# Reshaping a minibinder for a FAR1 domain-containing protein

Our starting design is a 70-residue minibinder that lays its fourth strand alongside a strand of the target, a FAR1 domain-containing protein from Purpureocillium. Nothing here has been measured: every structure and every effect comes from a computer prediction.

The target, possibly one domain of the full protein: MSITQTAYPSLEAAKAAANDMAKTQGFALATRTSKMDGAGVVKYLILRCSKAGQFRQDPNVLSTHETKRRCRKTSQKTGCKLTVITSYNGALNKWLVRMPSGSGHNHALLPPQAHTKYRIEAVTARLGDIVALYNDGIALVDIAARLRAAAAPDDDIATITSQDVRNARSRHRRDEEMAYTP

The starting binder: NERRRVREVIRRLRKYGGRILFRKDGIDLILIYLNVETDEDGEASFIFEDEDGDYWEIDLDEMIEILDRQ

Binder residues Tyr55, Glu57 and Asp59 form backbone hydrogen bonds with target Met36, Ser34 and Arg32, respectively. Beside this seam, the binder's Trp56 and Ile27 rest against target Tyr44. Acidic binder side chains surround them, pairing with the target's lysines and arginines.

## Glutamate 65 to proline

What happens if we change glutamate 65 to proline in the binder's second helix? Predicted binding is reduced. Glu65 forms a salt bridge with target Arg48 and a hydrogen bond to the backbone of target Gly53. Proline can supply neither and tends to disrupt helices, which may be why the mutant has no reliable pose. The starting design remains the current lead.

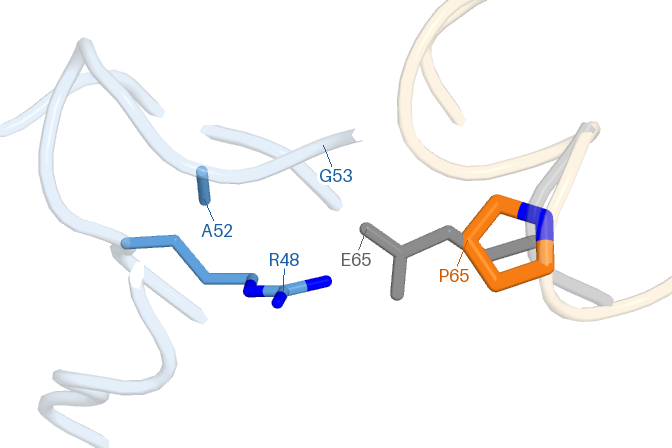
Glutamate 65 to proline, overlaid on the starting pose, with the old side chain gray, the new one orange, and target Arg48, Ala52 and Gly53 blue. Dashes in these pictures mark polar contacts in a single prediction; only those that persist from model to model count as bonds in the text.

## Aspartate 54 to valine

How about aspartate 54 to valine, in the fourth strand? This is a predicted loss, and we keep the aspartate. Asp54 lies against target Lys35 and pairs with its charge, whereas the mutant cannot be placed with confidence. Valine generally suits strands, but that apparently does not repay a missing salt bridge.

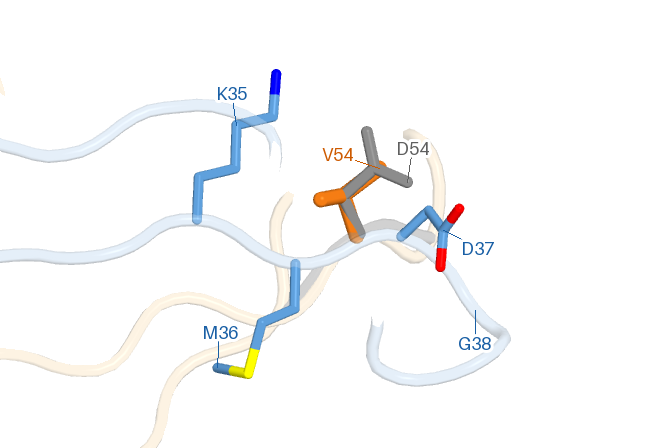
Aspartate 54 to valine, overlaid on the starting pose near target Lys35, Met36, Asp37 and Gly38.

## Aspartate 50 to isoleucine

What would you expect from aspartate 50 to isoleucine, in the third strand? Predicted affinity is lower, so the change is dropped. Asp50 only grazes target Lys35, and the mutant's position is uncertain. So faint a contact explains little, although a negative charge near that lysine may help at a distance.

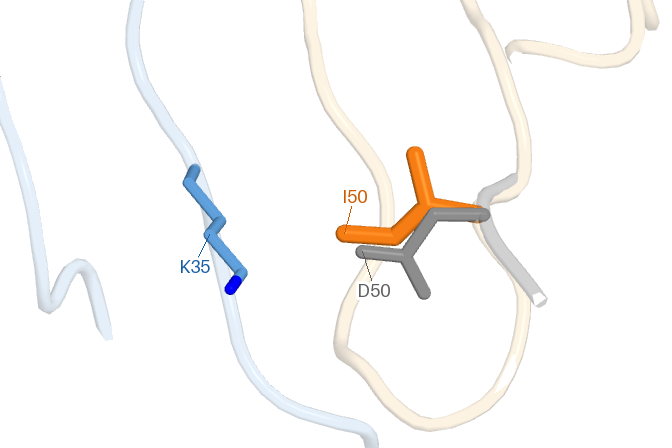
Aspartate 50 to isoleucine, overlaid on the starting pose near target Lys35.

## Aspartate 54 to leucine

Where does aspartate 54 to leucine take us? The mutant is inferior by the score and is set aside. Leucine cannot reproduce the salt bridge to target Lys35, and no dependable pose emerges. With two differently shaped hydrophobic residues falling short here, the lost charge is the likelier cause.

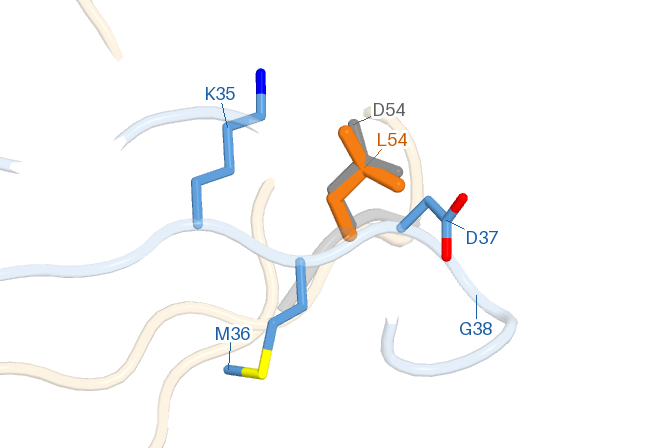
Aspartate 54 to leucine, overlaid on the starting pose near target Lys35, Met36, Asp37 and Gly38.

## Tryptophan 56 to glutamate

How does the fourth strand respond to changing tryptophan 56 to glutamate? Predicted binding is reduced, and Trp56 stays. Its broad ring covers target Thr33, Lys35 and Tyr44, while the mutant has no clear placement. Glutamate could in principle pair with the lysine, but this site seems to depend on the ring's packing.

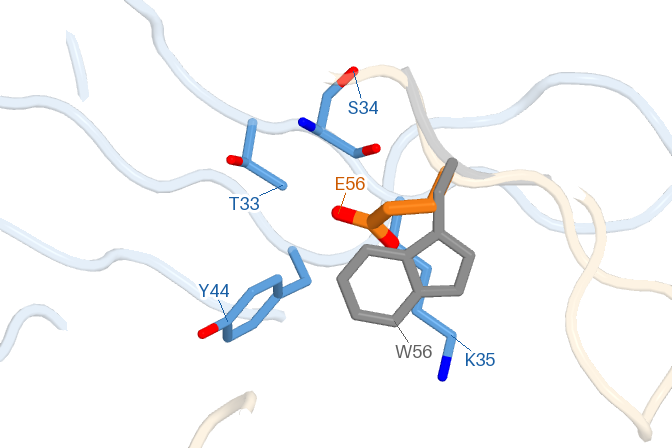
Tryptophan 56 to glutamate, overlaid on the starting pose near target Thr33, Ser34, Lys35 and Tyr44.

## Aspartate 59 to glutamine

And aspartate 59 to glutamine, farther along that strand? It brings a predicted gain, and this mutant becomes the current lead. Gln59 keeps the backbone hydrogen bond and packing with target Arg32 but gives up the salt bridge. Binder Glu65 also loses its hydrogen bond to target Gly53.

These losses do not explain the gain. Perhaps glutamine, usually more comfortable in a strand than aspartate, steadies the backbone pairing.

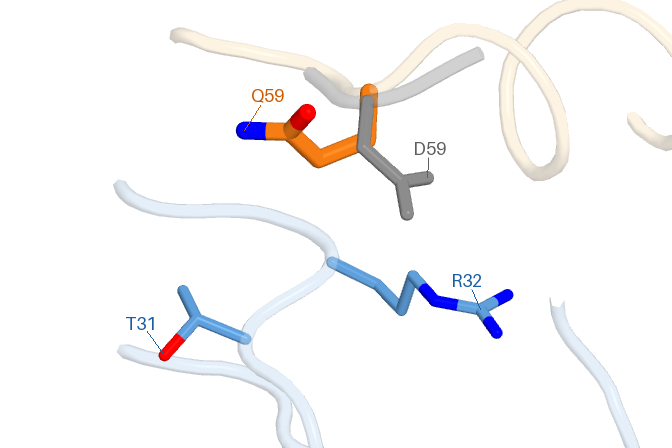
Aspartate 59 to glutamine, beside target Thr31 and Arg32.

## Tryptophan 56 to tyrosine

What if we exchange aromatic rings, taking tryptophan 56 to tyrosine? The predicted loss is large, and the current lead stands. Tryptophan's contacts with target Thr33, Lys35 and Tyr44 give way to an uncertain pose. A single ring may be too small to span those residues.

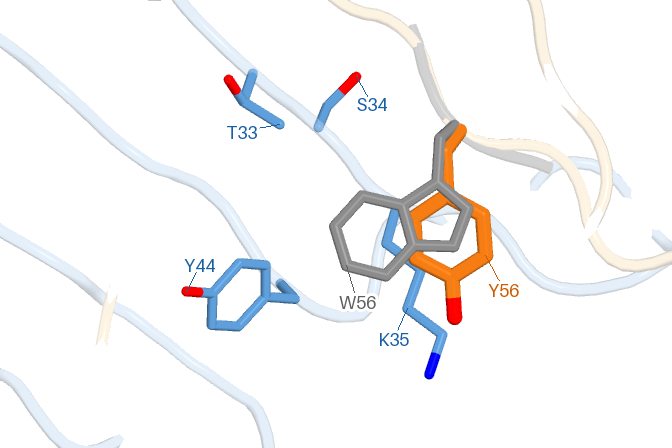
Tryptophan 56 to tyrosine, overlaid on the earlier pose near target Thr33, Ser34, Lys35 and Tyr44.

## Tryptophan 56 to phenylalanine

How does tryptophan 56 to phenylalanine compare with the current lead? Predicted affinity is far lower, so we retain tryptophan. This mutant also lacks a trustworthy placement against target Thr33, Lys35 and Tyr44. Since phenylalanine has no hydroxyl, tyrosine's was probably not the problem, and tryptophan's size and shape seem to matter.

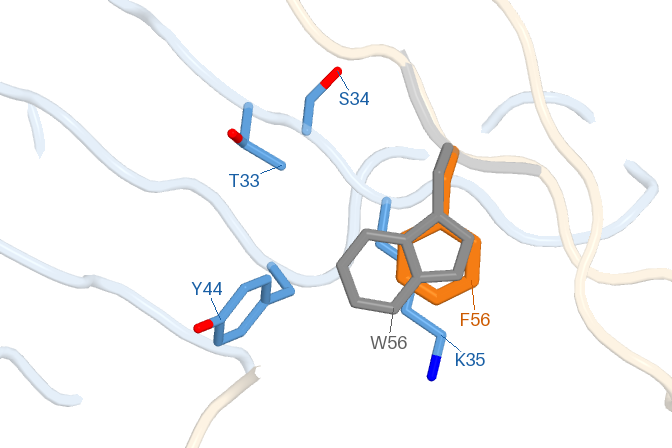
Tryptophan 56 to phenylalanine, overlaid on the earlier pose near target Thr33, Ser34, Lys35 and Tyr44.

## Serine 45 to tryptophan

What comes of changing serine 45 to tryptophan in the third strand? Predicted binding is improved, and Trp45 joins Gln59 in the current lead. Serine makes no lasting contact, but tryptophan reaches target Thr31 and Arg32, plausibly widening the interface beside the paired strands.

Other shifts may contribute. Binder Lys24 now meets target Ile46, and binder Glu57 adds a hydrogen bond to target Ser34 and contact with Met36. Meanwhile, binder Phe22 leaves target Thr33.

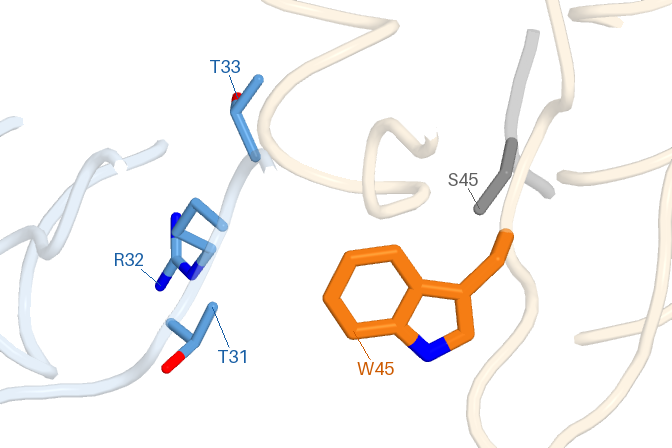
Serine 45 to tryptophan, beside target Thr31, Arg32 and Thr33.

## Phenylalanine 22 to aspartate

What does phenylalanine 22 to aspartate do in the first strand? Predicted binding is essentially unchanged, and the change is not adopted. By now Phe22 merely brushes target Ile46, and aspartate makes no consistent contact, so there seems little to lose. Elsewhere, binder Glu62 gains a salt bridge to target Arg32 and binder Lys24 no longer crowds the like charge of target Arg48, but binder Ile27 slips off target Tyr44.

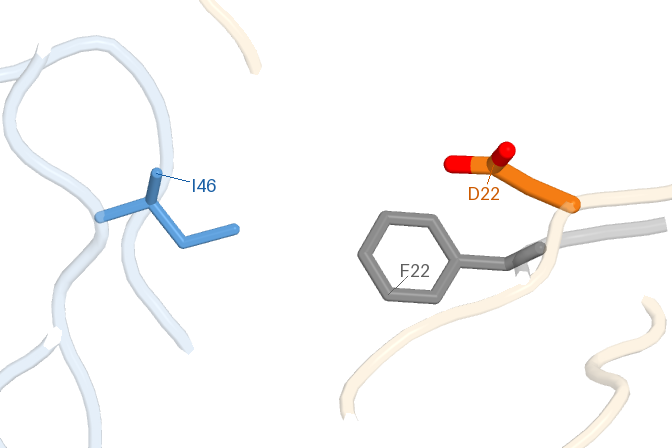
Phenylalanine 22 to aspartate, beside target Ile46.

## Isoleucine 27 to valine

How much difference does isoleucine 27 to valine make in the second strand? The mutant is far inferior by the score, and we discard it. Ile27 leans on target Tyr44, and with just one carbon removed the pose becomes unreliable. Valine may be too short to reach the ring.

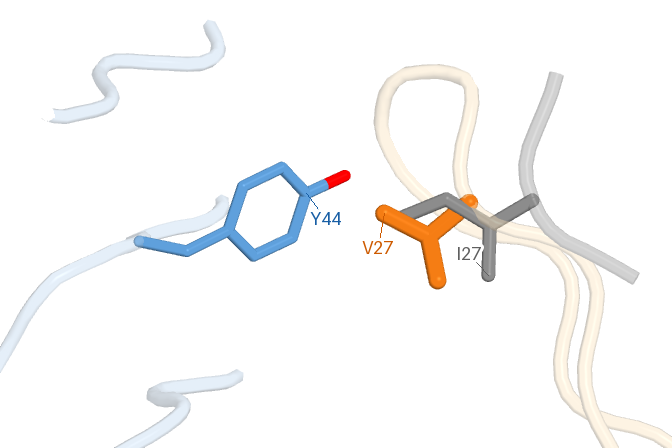
Isoleucine 27 to valine, overlaid on the earlier pose near target Tyr44.

## Isoleucine 58 to tryptophan

Which way does isoleucine 58 to tryptophan go, back in the fourth strand? Predicted binding is sharply reduced, so Ile58 stays. It makes only glancing contact with target Arg32 and Thr33, and the mutant finds no convincing pose. The contacts leave the cause open, though a bulky ring might distort the pairing strand.

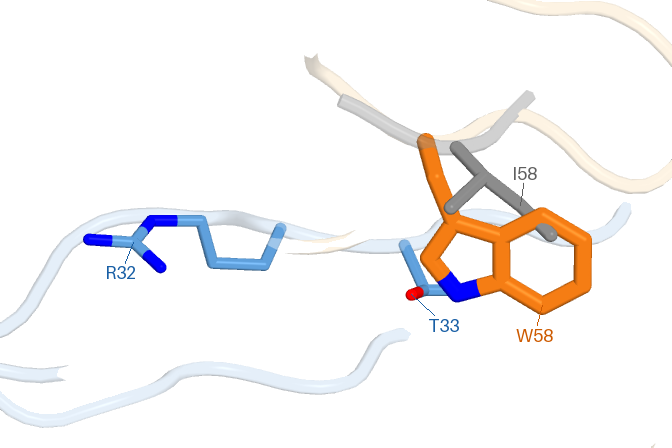
Isoleucine 58 to tryptophan, overlaid on the earlier pose near target Arg32 and Thr33.

## Glutamate 57 to arginine

What if we reverse a charge on that strand, changing glutamate 57 to arginine? Predicted affinity is much higher, and the current lead now carries Arg57 with Trp45 and Gln59. Arginine preserves the backbone bond to target Ser34 and the packing against Met36. Glutamate's additional hydrogen bond to Ser34 disappears, as does the contact of binder Lys24 with target Ile46.

No new contact accounts for so large a gain. Arginine's long chain may lie better along the methionine, or its charge may ease repulsion within an acidic stretch of the binder.

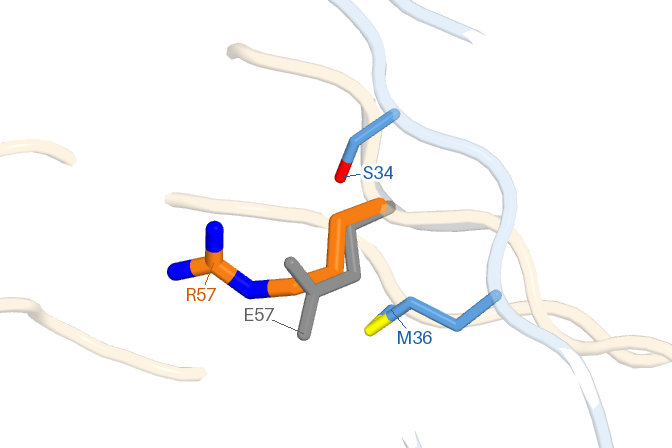
Glutamate 57 to arginine, beside target Ser34 and Met36.

## Isoleucine 27 to phenylalanine

What is your guess for isoleucine 27 to phenylalanine? Predicted affinity is about level, and the current lead keeps isoleucine. Phenylalanine maintains contact with target Tyr44 and also reaches Lys35. Taken with valine, this suggests that the position needs a certain reach, beyond which extra bulk adds little.

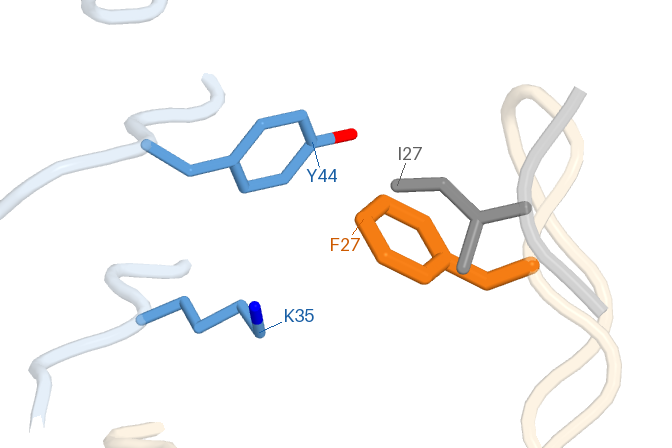
Isoleucine 27 to phenylalanine, beside target Lys35 and Tyr44.

## Aspartate 25 to proline

How does aspartate 25 to proline fare in the loop between the first two strands? It gives a predicted loss and is not retained. Asp25 hydrogen-bonds to target Tyr44, touches Ile85 and forms a salt bridge with Arg98. Proline touches target Ile85 and Pro100 and makes a backbone hydrogen bond to Arg98.

Elsewhere, binder Phe22 and Lys24 regain their packing, and binder Glu65 pairs with target Lys81. These additions apparently cannot replace aspartate's polar contacts.

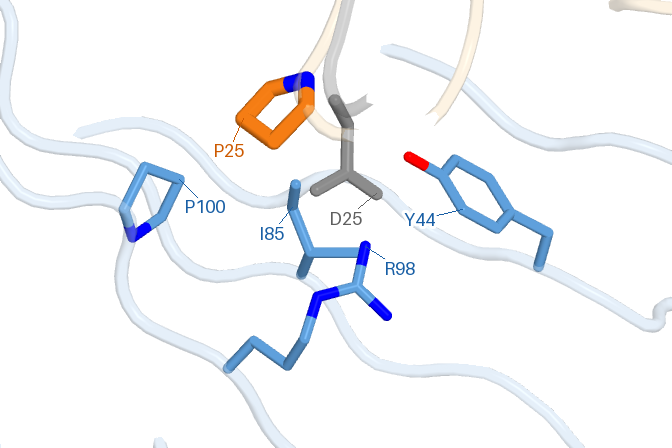
Aspartate 25 to proline, beside target Tyr44, Ile85, Arg98 and Pro100.

## Glutamate 65 to serine

What follows from glutamate 65 to serine in the second helix? Predicted binding is greatly reduced, and we keep Glu65. Its salt bridge to target Arg48 vanishes and serine finds no steady partner, although binder Asp68 pairs with target Arg56. Serine and proline both remove the charge and both suit helices less well, so either effect could contribute.

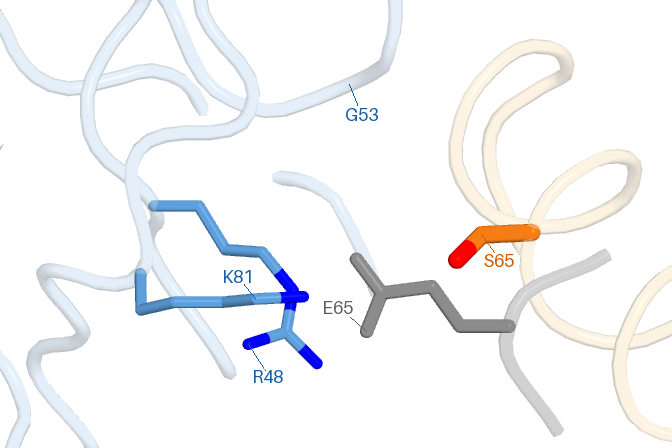
Glutamate 65 to serine, beside target Arg48, Gly53 and Lys81.

## Aspartate 25 to tryptophan

How does the loop take to changing aspartate 25 to tryptophan? By the score, this mutant is inferior to the current lead, which stays. Tryptophan spreads across target Ile46, Arg48, Thr83, Ile85 and Pro100, with a backbone hydrogen bond to Arg98. Like proline, it sacrifices the Tyr44 hydrogen bond and the Arg98 salt bridge, which seem worth more than added surface.

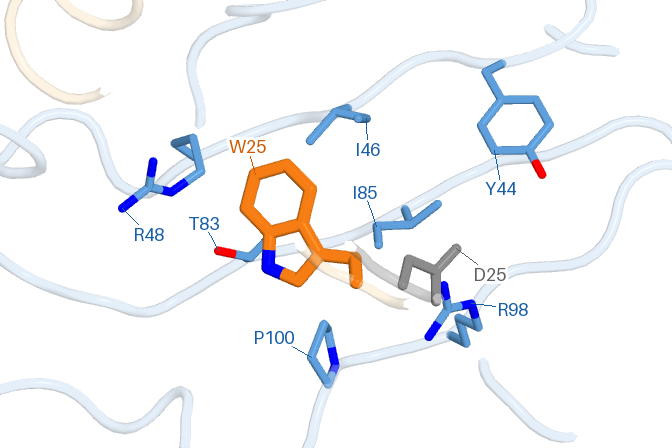
Aspartate 25 to tryptophan, beside target Tyr44, Ile46, Arg48, Thr83, Ile85, Arg98 and Pro100.

## What this target wants from a binder

The best design combines serine 45 to tryptophan, glutamate 57 to arginine and aspartate 59 to glutamine. Its predicted binding is much improved over the start, and its interface is modelled with confidence.

Its sequence: NERRRVREVIRRLRKYGGRILFRKDGIDLILIYLNVETDEDGEAWFIFEDEDGDYWRIQLDEMIEILDRQ

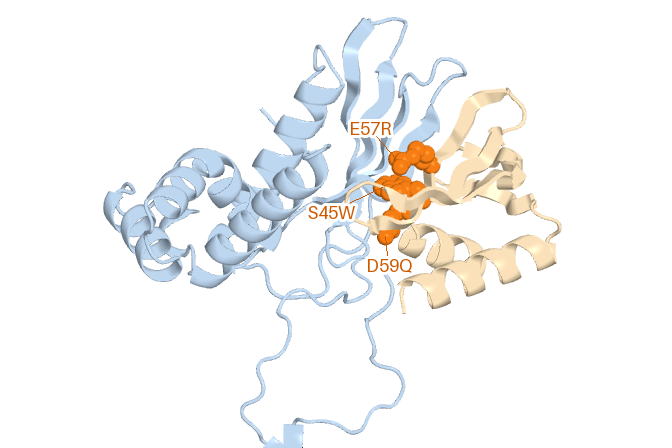
The final complex, with the target pale blue, the binder pale orange and the side chains that differ from the start as orange spheres.

The predictions favor a binder strand whose positions 55, 57 and 59 pair with the target's backbone, with arginine at 57 and glutamine at 59 preferred over the original acids. For packing, they favor tryptophan at 56 across target Thr33, Lys35 and Tyr44, another at 45 against target Thr31 and Arg32, and isoleucine or phenylalanine at 27 against target Tyr44.

They also favor acids in particular places: binder Asp25, Asp54 and Glu65, facing target Arg98, Lys35 and Arg48, respectively, with binder Asp50 near that lysine. Binder position 22 appears tolerant once Trp45 is present. The changes to avoid, by these predictions, are shrinking positions 27 or 56, putting tryptophan at 58, and trading those acids for uncharged side chains, even ones that touch more of the target.